# Reading an antibody interface on At4g08455

How does an antibody grip a surface where oily side chains lie among charged and polar ones? Covering the oily parts is favorable, but every polar group stripped of water needs a new partner. This is the problem posed by a largely helical site on the Arabidopsis thaliana BTB/POZ domain-containing protein At4g08455.

Target sequence: MRCISCREEYLPRNAGTCKECYVEAGETEEELKREIDDLKAKVAFLRLSSSLDHGTSSTSRSFTDVVLIASEDNAGSPPIPAHKSVLVSRSPVFKAMLENEMEESLSGTIKISDVSYDALRTFVYYLYTAEACLDEQMACDLLVMSEKYQVKHLKSYCERFLVTKLSPDNSLMTYAFAHQHNAKHVLDAALSQIVENMDKLTKREEYMELVEKDPRLIVEIYEAYLSKQVNTAAGGTSTSKTS

Starting antibody Fv: VH: EVQLVESGAEVKKPGSSVKVSCKASGAIFSSYTISWVRQAPGQGLEWMGNILPIFGNAQYAQKFQGRVTITADESTSTAYMELSSLRSEDTAVYYCARSPIYNWKHGFDYWGQGTTVTVSS VL: QSALTQPASVSGSLGQSVTISCTGTSSDVGGHNYVSWYQQHPGKAPNLMIYDVSKRSGVSNRFSGSKSGNTASLTISGLQAEDEADYYCSSYTDSSKWVFGGGTKLTVL

Structure prediction before any mutation:
Amino acid sequence: MRCISCREEYLPRNAGTCKECYVEAGETEEELKREIDDLKAKVAFLRLSSSLDHGTSSTSRSFTDVVLIASEDNAGSPPIPAHKSVLVSRSPVFKAMLENEMEESLSGTIKISDVSYDALRTFVYYLYTAEACLDEQMACDLLVMSEKYQVKHLKSYCERFLVTKLSPDNSLMTYAFAHQHNAKHVLDAALSQIVENMDKLTKREEYMELVEKDPRLIVEIYEAYLSKQVNTAAGGTSTSKTS
Amino acid sequence: EVQLVESGAEVKKPGSSVKVSCKASGAIFSSYTISWVRQAPGQGLEWMGNILPIFGNAQYAQKFQGRVTITADESTSTAYMELSSLRSEDTAVYYCARSPIYNWKHGFDYWGQGTTVTVSS
Amino acid sequence: QSALTQPASVSGSLGQSVTISCTGTSSDVGGHNYVSWYQQHPGKAPNLMIYDVSKRSGVSNRFSGSKSGNTASLTISGLQAEDEADYYCSSYTDSSKWVFGGGTKLTVL
Repeated sequence: MRCISCREEYLPRNAGTCKECYVEAGETEEELKREIDDLKAKVAFLRLSSSLDHGTSSTSRSFTDVVLIASEDNAGSPPIPAHKSVLVSRSPVFKAMLENEMEESLSGTIKISDVSYDALRTFVYYLYTAEACLDEQMACDLLVMSEKYQVKHLKSYCERFLVTKLSPDNSLMTYAFAHQHNAKHVLDAALSQIVENMDKLTKREEYMELVEKDPRLIVEIYEAYLSKQVNTAAGGTSTSKTS
Repeated sequence: EVQLVESGAEVKKPGSSVKVSCKASGAIFSSYTISWVRQAPGQGLEWMGNILPIFGNAQYAQKFQGRVTITADESTSTAYMELSSLRSEDTAVYYCARSPIYNWKHGFDYWGQGTTVTVSS
Repeated sequence: QSALTQPASVSGSLGQSVTISCTGTSSDVGGHNYVSWYQQHPGKAPNLMIYDVSKRSGVSNRFSGSKSGNTASLTISGLQAEDEADYYCSSYTDSSKWVFGGGTKLTVL
């Protein structure tokens, strides 16, 4: 039996992997686990408040020097206290805002009126912890916020989440949304979904609406479809035509 | 928080038209659809049509085809429903309601407070 | 458009369970259609309780949805006084239009 990793012959006890390659993979896994545990410990040390560790408590108010406000009007959302040093280190946009003696730097107040309190709170929590509790709507809201404030790590996090939520039913609208907001990972995944389900999706009402909205997006879909069909046809004359 | 705030109550004469607004806040307007649903006094809910702001196109229930116009203004995050050739039977509460694009077939997760339209001589 | 059929009223005692049915066809309930359920108190807008056959994310596990053939069902267990309301089912049909059931008045005895 030949090892799939090093191609040396061995006695068959471990599913196509020789003893030496199996041990080496196990040692590599243990090294990576130790690095993960060490990084987790460093992150826990860098979190200065136990309230951030639980994710269920409000942000610590100790030594905060700025507040963010989700709504200026009417209902009056609670202010979200934060540290300028955290905002500046995570966002080039907050850095420009807070270092250039703009109104926000002088007043210690950042007003963000086009988002919900929950979305803003989740956004700030992410800047501190790199964690967010997402659903599909929150991920869309935070994707747009992460683009506005240039928080690339959050944008990638939201994109990975949204990719996991793609289905044939939502693929056309998600493709348009991802194109509008320059979300490349979501765009590519939605395009793959559309190409794989082309025969069904071209009969949907939302397909006709996309044709009317932006025919250039339809051209991109068809170019991707034709590229897949050429590769499939070049691969053989058999009965298999899909995927 | 996510809110849909509708315009105020209206009293109209037969043959006129009404335009109801629905201002959305707390979420990205292009990430959901807006439907209009009405409820006559003592009656059930009746879907009138929707708009998909990401595409800009509207769709109507057959009953209202030709009388209803649904539009959206992304710059103000506001949807509009205009119903023309009003009759006494159009007396109802008019709701706007939304569906997120990822789960748009799963129903309406947020509703406006409703706009009462009264059609009387 | 097809209307979805609901009983006009149902009743139950505090702490009991009730089930509200929503019957349609293979093109609005029985196929790949999603059925949602709304609670409406007098003078208020409807409130989404169940999307598809799954409970809306929230704290109340007393509400559950199910579907079999052309019938969807809403079950409310452990009835409380505040559950007294009108309940509507809704679906997105194969003709790309929304429909609602006629509504069911729940009385808590």

Every structure and effect described here is computed, not measured. Antibody residues carry HC or LC for the heavy or light chain, and unprefixed residues belong to the target. Numbering is sequential along each chain. Each mutant is built on, and compared with, the baseline, the best design so far.

## CDR-H1 and the surface around Asp141

Would HC Ala27His be a step backward? Yes, predicted binding worsens sharply. The alanine, in CDR-H1, only grazes Gln137 and Asp141. With histidine the antibody cannot be placed reliably, so no contacts explain the loss. The baseline stands.

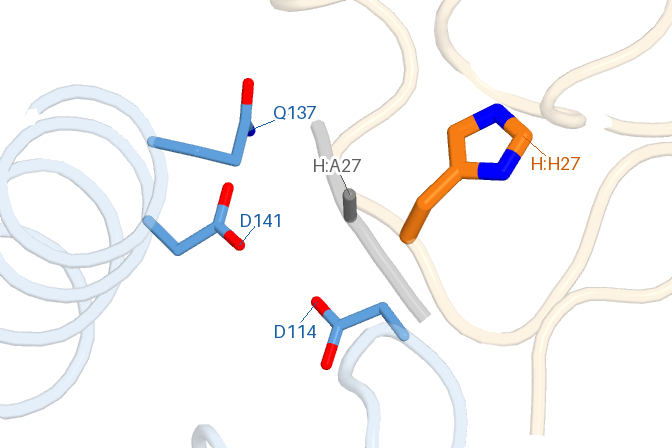
HC Ala27His near Asp114, Gln137 and Asp141, with the old side chain gray, the new one orange and target residues blue. Only one of the repeated predictions is pictured each time, with dashes for its possible hydrogen bonds; the text goes by what most predictions agree on, which may be fewer bonds.

Does a mutant with HC Ile28Thr and HC Gln59Arg bind more tightly than the baseline? Yes, it is predicted to, and both substitutions are kept. HC Thr28 retains the isoleucine's backbone hydrogen bond to Asp141 and its contact with Val144, and adds a side-chain hydrogen bond to Asp141.

In CDR-H2, HC Gln59 hardly reaches Glu205, whereas arginine forms salt bridges with Glu205, Glu206 and Glu209. The HC Ile54 backbone also gains a hydrogen bond to Lys213. Both new side chains plausibly suit their acidic neighbors, but neither can be credited alone.

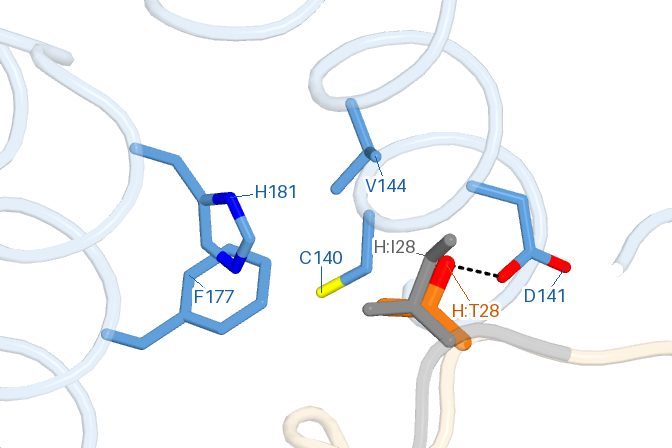
HC Ile28Thr with Cys140, Asp141, Val144, Phe177 and His181.

If we introduce HC Ala27Lys, does binding go down? No, the prediction holds steady. The alanine now rests against Gln137, while lysine lies against Asp114 and bonds with it backbone to backbone. HC Thr28 loses its backbone hydrogen bond to Asp141, perhaps cancelling the gain. Alanine stays.

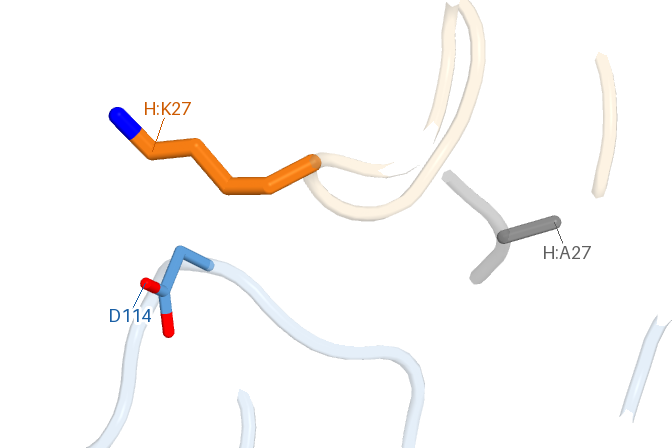
HC Ala27Lys beside Asp114, with the old binder laid onto the new pose.

How does binding shift, if at all, with HC Ala27Asn? Computed binding scarcely moves, so the baseline is unchanged. Asparagine keeps the Gln137 contact and adds a hydrogen bond to Asp141, which may only repay the cost of shedding water.

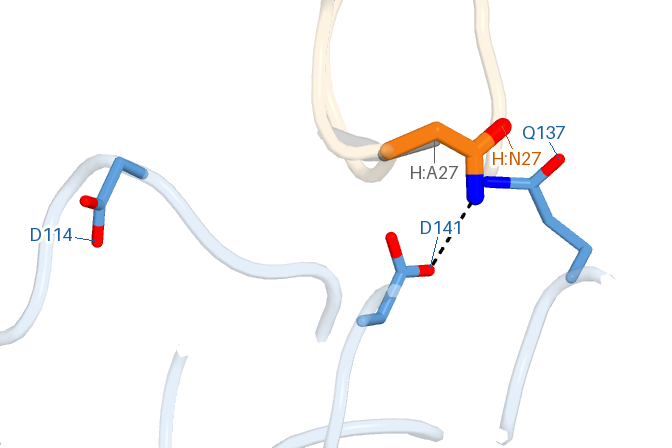
HC Ala27Asn among Asp114, Gln137 and Asp141.

Is HC Ala27Arg affinity-enhancing, affinity-reducing or neutral? It is predicted to be neutral and is not kept. Contact with Gln137 gives way to a salt bridge with Asp141, a reminder that a new charge pair need not bring a net gain.

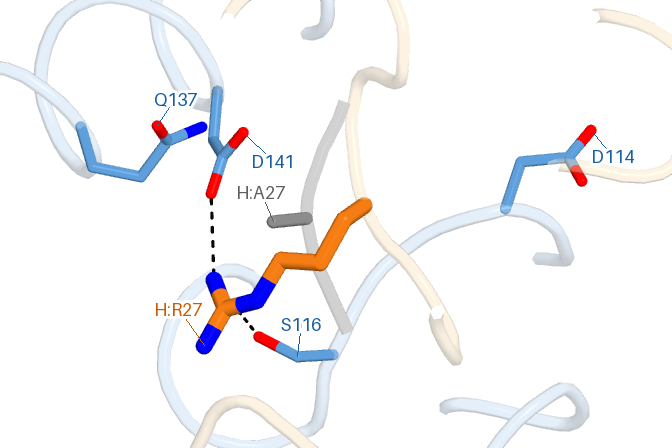
HC Ala27Arg with Asp114, Ser116, Gln137 and Asp141.

Would HC Ala27Gly set the binder back? No, it is a slight predicted step forward and becomes the baseline. Glycine gives up the packing against Gln137 and merely brushes Asp114, Ser116 and Asp141. The contacts do not explain the gain, though glycine's backbone freedom may help the loop settle.

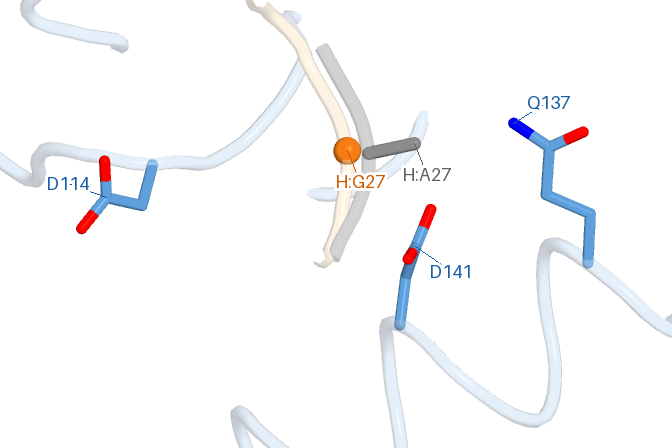
HC Ala27Gly near Asp114, Gln137 and Asp141.

## The loops around Met173 and Phe177

Do HC Gly26Tyr, HC Thr33Leu and LC Ser96His together tighten binding? No, the mutant is predicted to bind far less tightly and is dropped. In the baseline, HC Gly26 skims the surface near Glu72 and Ser116, HC Thr33 meets Met173, and LC Ser96 in CDR-L3 meets Glu205. Each replacement is bulkier, so crowding is possible, but no dependable pose emerges and no single substitution can be blamed.

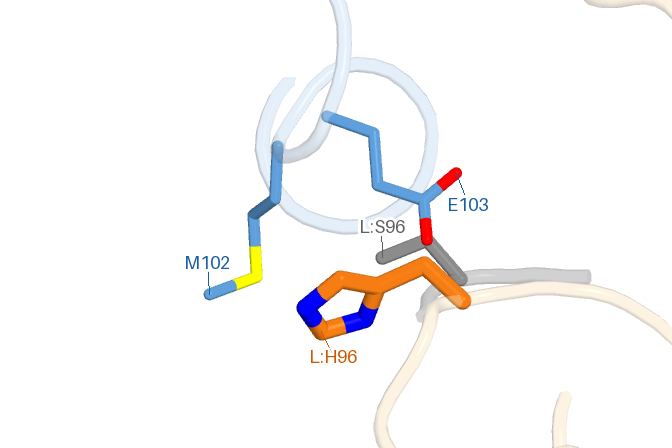
LC Ser96His with Met102 and Glu103, the old binder laid onto the new pose.

If we combine HC Leu52Ile, HC Tyr102Phe and HC Asn103Tyr, does binding fall? No, modelled binding rises, and all three carry forward. Either side chain at HC 52 touches Met173. In CDR-H3, HC Phe102 loses the tyrosine's hydrogen bond to the Gln137 backbone, keeps Glu136, Cys140 and Asn170 as partners, and reaches Leu162, Lys165 and Thr174.

HC Tyr103 lies against Glu136 and hydrogen bonds to it, where asparagine made only glancing contact. A snugger CDR-H3 is a reasonable inference, although the contributions cannot be separated.

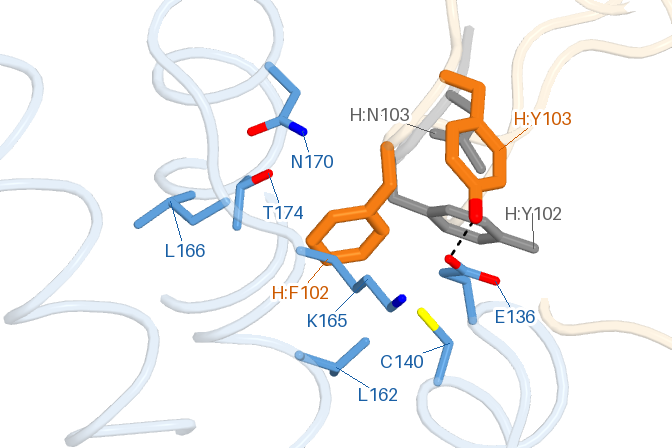
HC Tyr102Phe and HC Asn103Tyr with Glu136, Cys140, Leu162, Lys165, Asn170 and Thr174.

What does HC Ser30Val do to binding, if anything? The prediction shifts steeply downward, so serine stays. This CDR-H1 serine hydrogen bonds to His181, while valine, lacking a hydroxyl, leans on Phe177. HC Phe55 also loses contact with Ala176, and HC Glu74 its hydrogen bond to Gln180. The spot appears to need a small polar group.

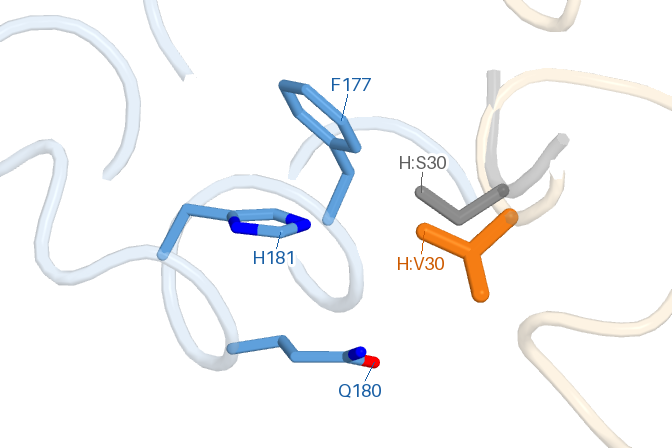
HC Ser30Val beside Phe177, Gln180 and His181.

## The glutamates from Glu205 to Glu212

Would you class HC Asn57Lys as raising, lowering or preserving affinity? It raises predicted affinity and joins the baseline. Both side chains lie against Glu209, but lysine turns a hydrogen bond with Glu212 into a salt bridge, which probably suits this acidic edge of the site. Elsewhere, LC Tyr34 gains a hydrogen bond to Asp169 and HC Arg98 loses one to Gln137.

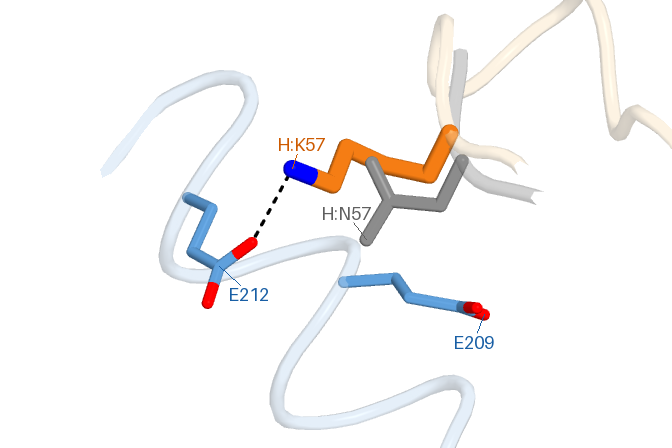
HC Asn57Lys with Glu209 and Glu212.

Would HC Asn50Arg be a step backward? No, in the prediction it is more like standing still, and asparagine stays. This CDR-H2 asparagine has no lasting target contact. Arginine forms a salt bridge with Glu209, but HC Arg59 loses its bridges to Glu206 and Glu209, suggesting that the arginines compete.

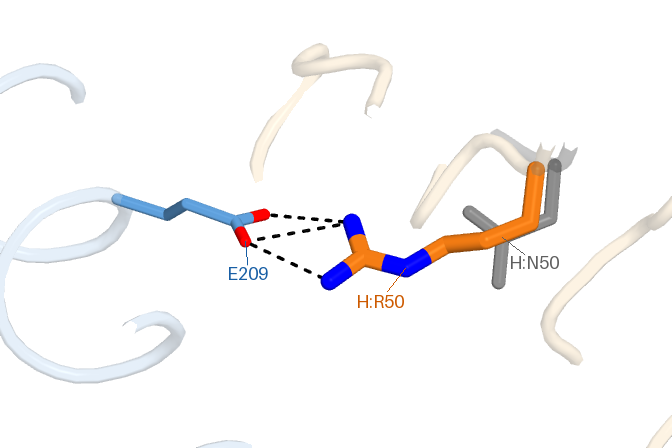
HC Asn50Arg beside Glu209.

Does the HC Trp104His mutant bind more tightly than the baseline? No, it is expected to bind about as tightly and is not adopted. Histidine preserves this CDR-H3 position's hydrogen bond to the Asp169 backbone and its contacts with Asn170 and Met173, which may be why little changes. Packing against Glu206 becomes a hydrogen bond, while HC Arg59 loses its salt bridge with Glu205.

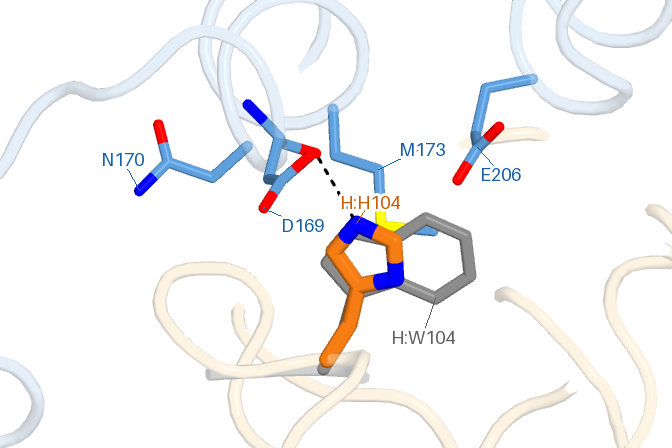
HC Trp104His with Asp169, Asn170, Met173 and Glu206.

If we introduce HC Asn50Lys, does binding go down? Yes, predicted binding drops, and the baseline stands. Like asparagine, lysine finds no stable partner on the target. Meanwhile, the salt bridges from HC Lys57 to Glu212 and from HC Arg59 to Glu206 disappear. An unpaired positive charge may unsettle its positive neighbors.

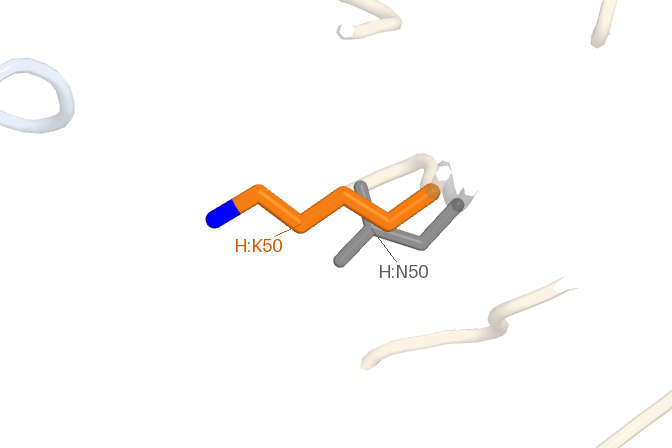
HC Asn50Lys, with no target residue close enough to draw.

## CDR-H3, CDR-H1 and the surface around Cys140

How does binding respond to HC Phe102Trp? It shifts slightly upward in the prediction, making this mutant the baseline. Tryptophan keeps the contacts with Glu136, Cys140, Leu162 and Lys165 and the backbone hydrogen bond to Asn170, but no longer meets Thr174. Its larger ring may fill the space a little better, and HC Arg98 also regains its hydrogen bond to Gln137.

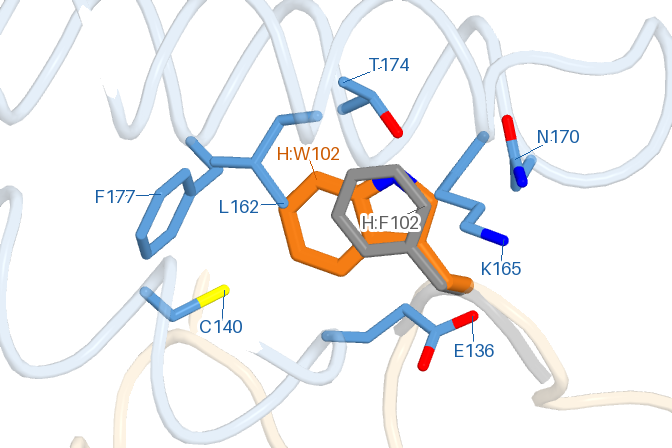
HC Phe102Trp among Glu136, Cys140, Leu162, Lys165, Asn170 and Thr174.

Does HC Pro100Ser enhance affinity, reduce it or leave it alone? Computed affinity is about the same, so proline stays. Proline has no persistent target contact, and serine only brushes Glu136. Neighboring residues gain packing against Thr174 and Leu166, perhaps offsetting lost hydrogen bonds from HC Ser31 to Gln137 and HC Tyr103 to Glu136.

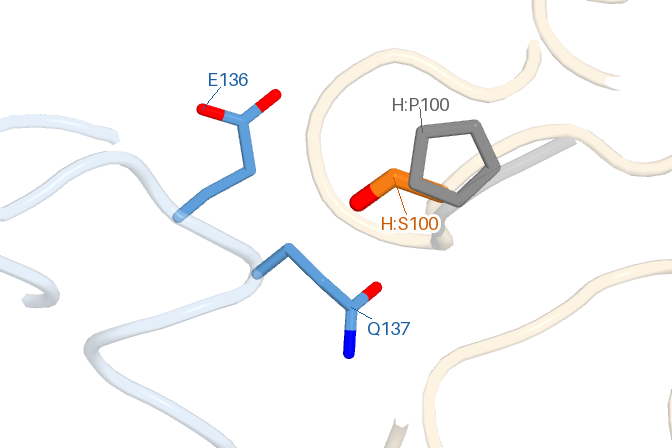
HC Pro100Ser near Glu136 and Gln137.

Would HC Ser30Val, HC Ser31Val and HC Lys105Asp together be a setback? Yes, predicted binding worsens greatly, and none is kept. The valines touch Phe177 but forfeit the serines' hydrogen bonds to His181 and Gln137. At HC 105, a salt bridge with Asp169 becomes a meeting of negative charges. HC Ser30Val is very damaging alone on an earlier baseline, so the cost of the other substitutions is uncertain.

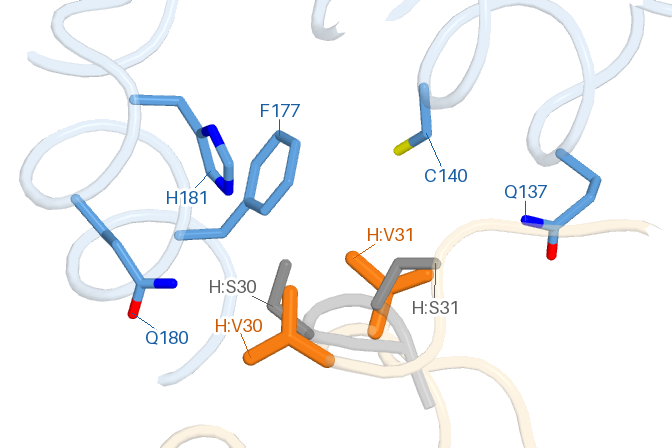
HC Ser30Val and HC Ser31Val with Gln137, Cys140, Phe177, Gln180 and His181.

Does HC Trp102Thr give a tighter grip than the baseline? No, the modelled grip is far weaker, and tryptophan stays. Threonine keeps the backbone hydrogen bond to Asn170 and still touches Glu136 and Lys165, but loses Cys140 and Leu162. Reaching those nonpolar residues seems to be much of an aromatic ring's value here.

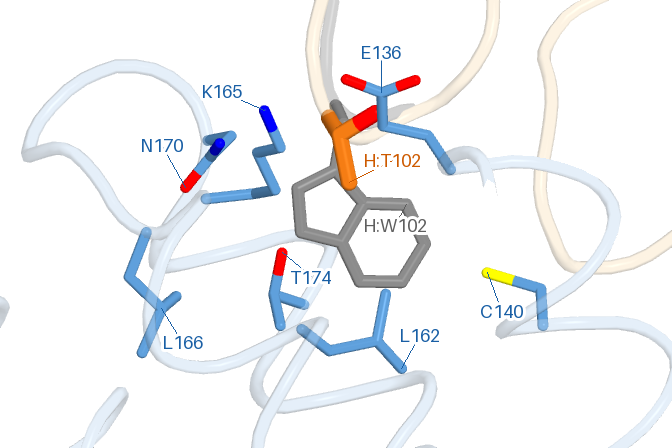
HC Trp102Thr with Glu136, Cys140, Leu162, Lys165 and Asn170.

## The whole interface

The best design carries HC Ala27Gly, Ile28Thr, Leu52Ile, Asn57Lys, Gln59Arg, Tyr102Trp and Asn103Tyr, all in the heavy chain. It is predicted to bind far better than the start, with a confidently modelled interface.

Its sequence: VH: EVQLVESGAEVKKPGSSVKVSCKASGGTFSSYTISWVRQAPGQGLEWMGNIIPIFGKARYAQKFQGRVTITADESTSTAYMELSSLRSEDTAVYYCARSPIWYWKHGFDYWGQGTTVTVSS VL: QSALTQPASVSGSLGQSVTISCTGTSSDVGGHNYVSWYQQHPGKAPNLMIYDVSKRSGVSNRFSGSKSGNTASLTISGLQAEDEADYYCSSYTDSSKWVFGGGTKLTVL

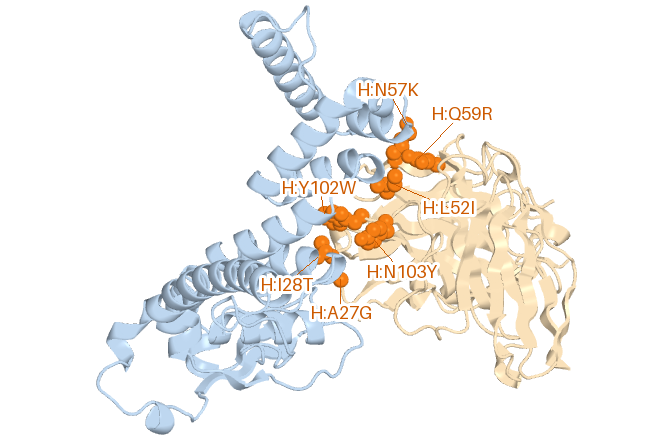
The final complex, with the target pale blue, the binder pale orange and side chains that differ from the start as orange spheres.

What does this target want from a binder? The predictions favor an aromatic ring at HC 102 reaching Cys140 and Leu162, with tryptophan slightly ahead of phenylalanine. Beside it, HC Ile52, HC Ile54, HC Phe55 and HC Ile101 cover the nonpolar surface of Met173, Ala176 and Phe177, and either tryptophan or histidine serves at HC 104.

Around this core, the favored design pairs small hydroxyl side chains at HC 28, HC 30 and HC 31 with Asp141, His181 and Gln137, respectively, and HC Tyr103 with Glu136. Positive charges at HC 57 and HC 59 face the glutamate cluster, and another at HC 105 faces Asp169. At HC 27, glycine has a slight edge and added contacts bring no clear gain.

The predictions argue against histidine at HC 27, valine at HC 30 and shrinking HC 102 to threonine. They also discourage adding positive charge merely because the surface is acidic: at HC 50, arginine gains nothing and lysine loses ground. A charge appears to help where it finds a partner without displacing an existing interaction.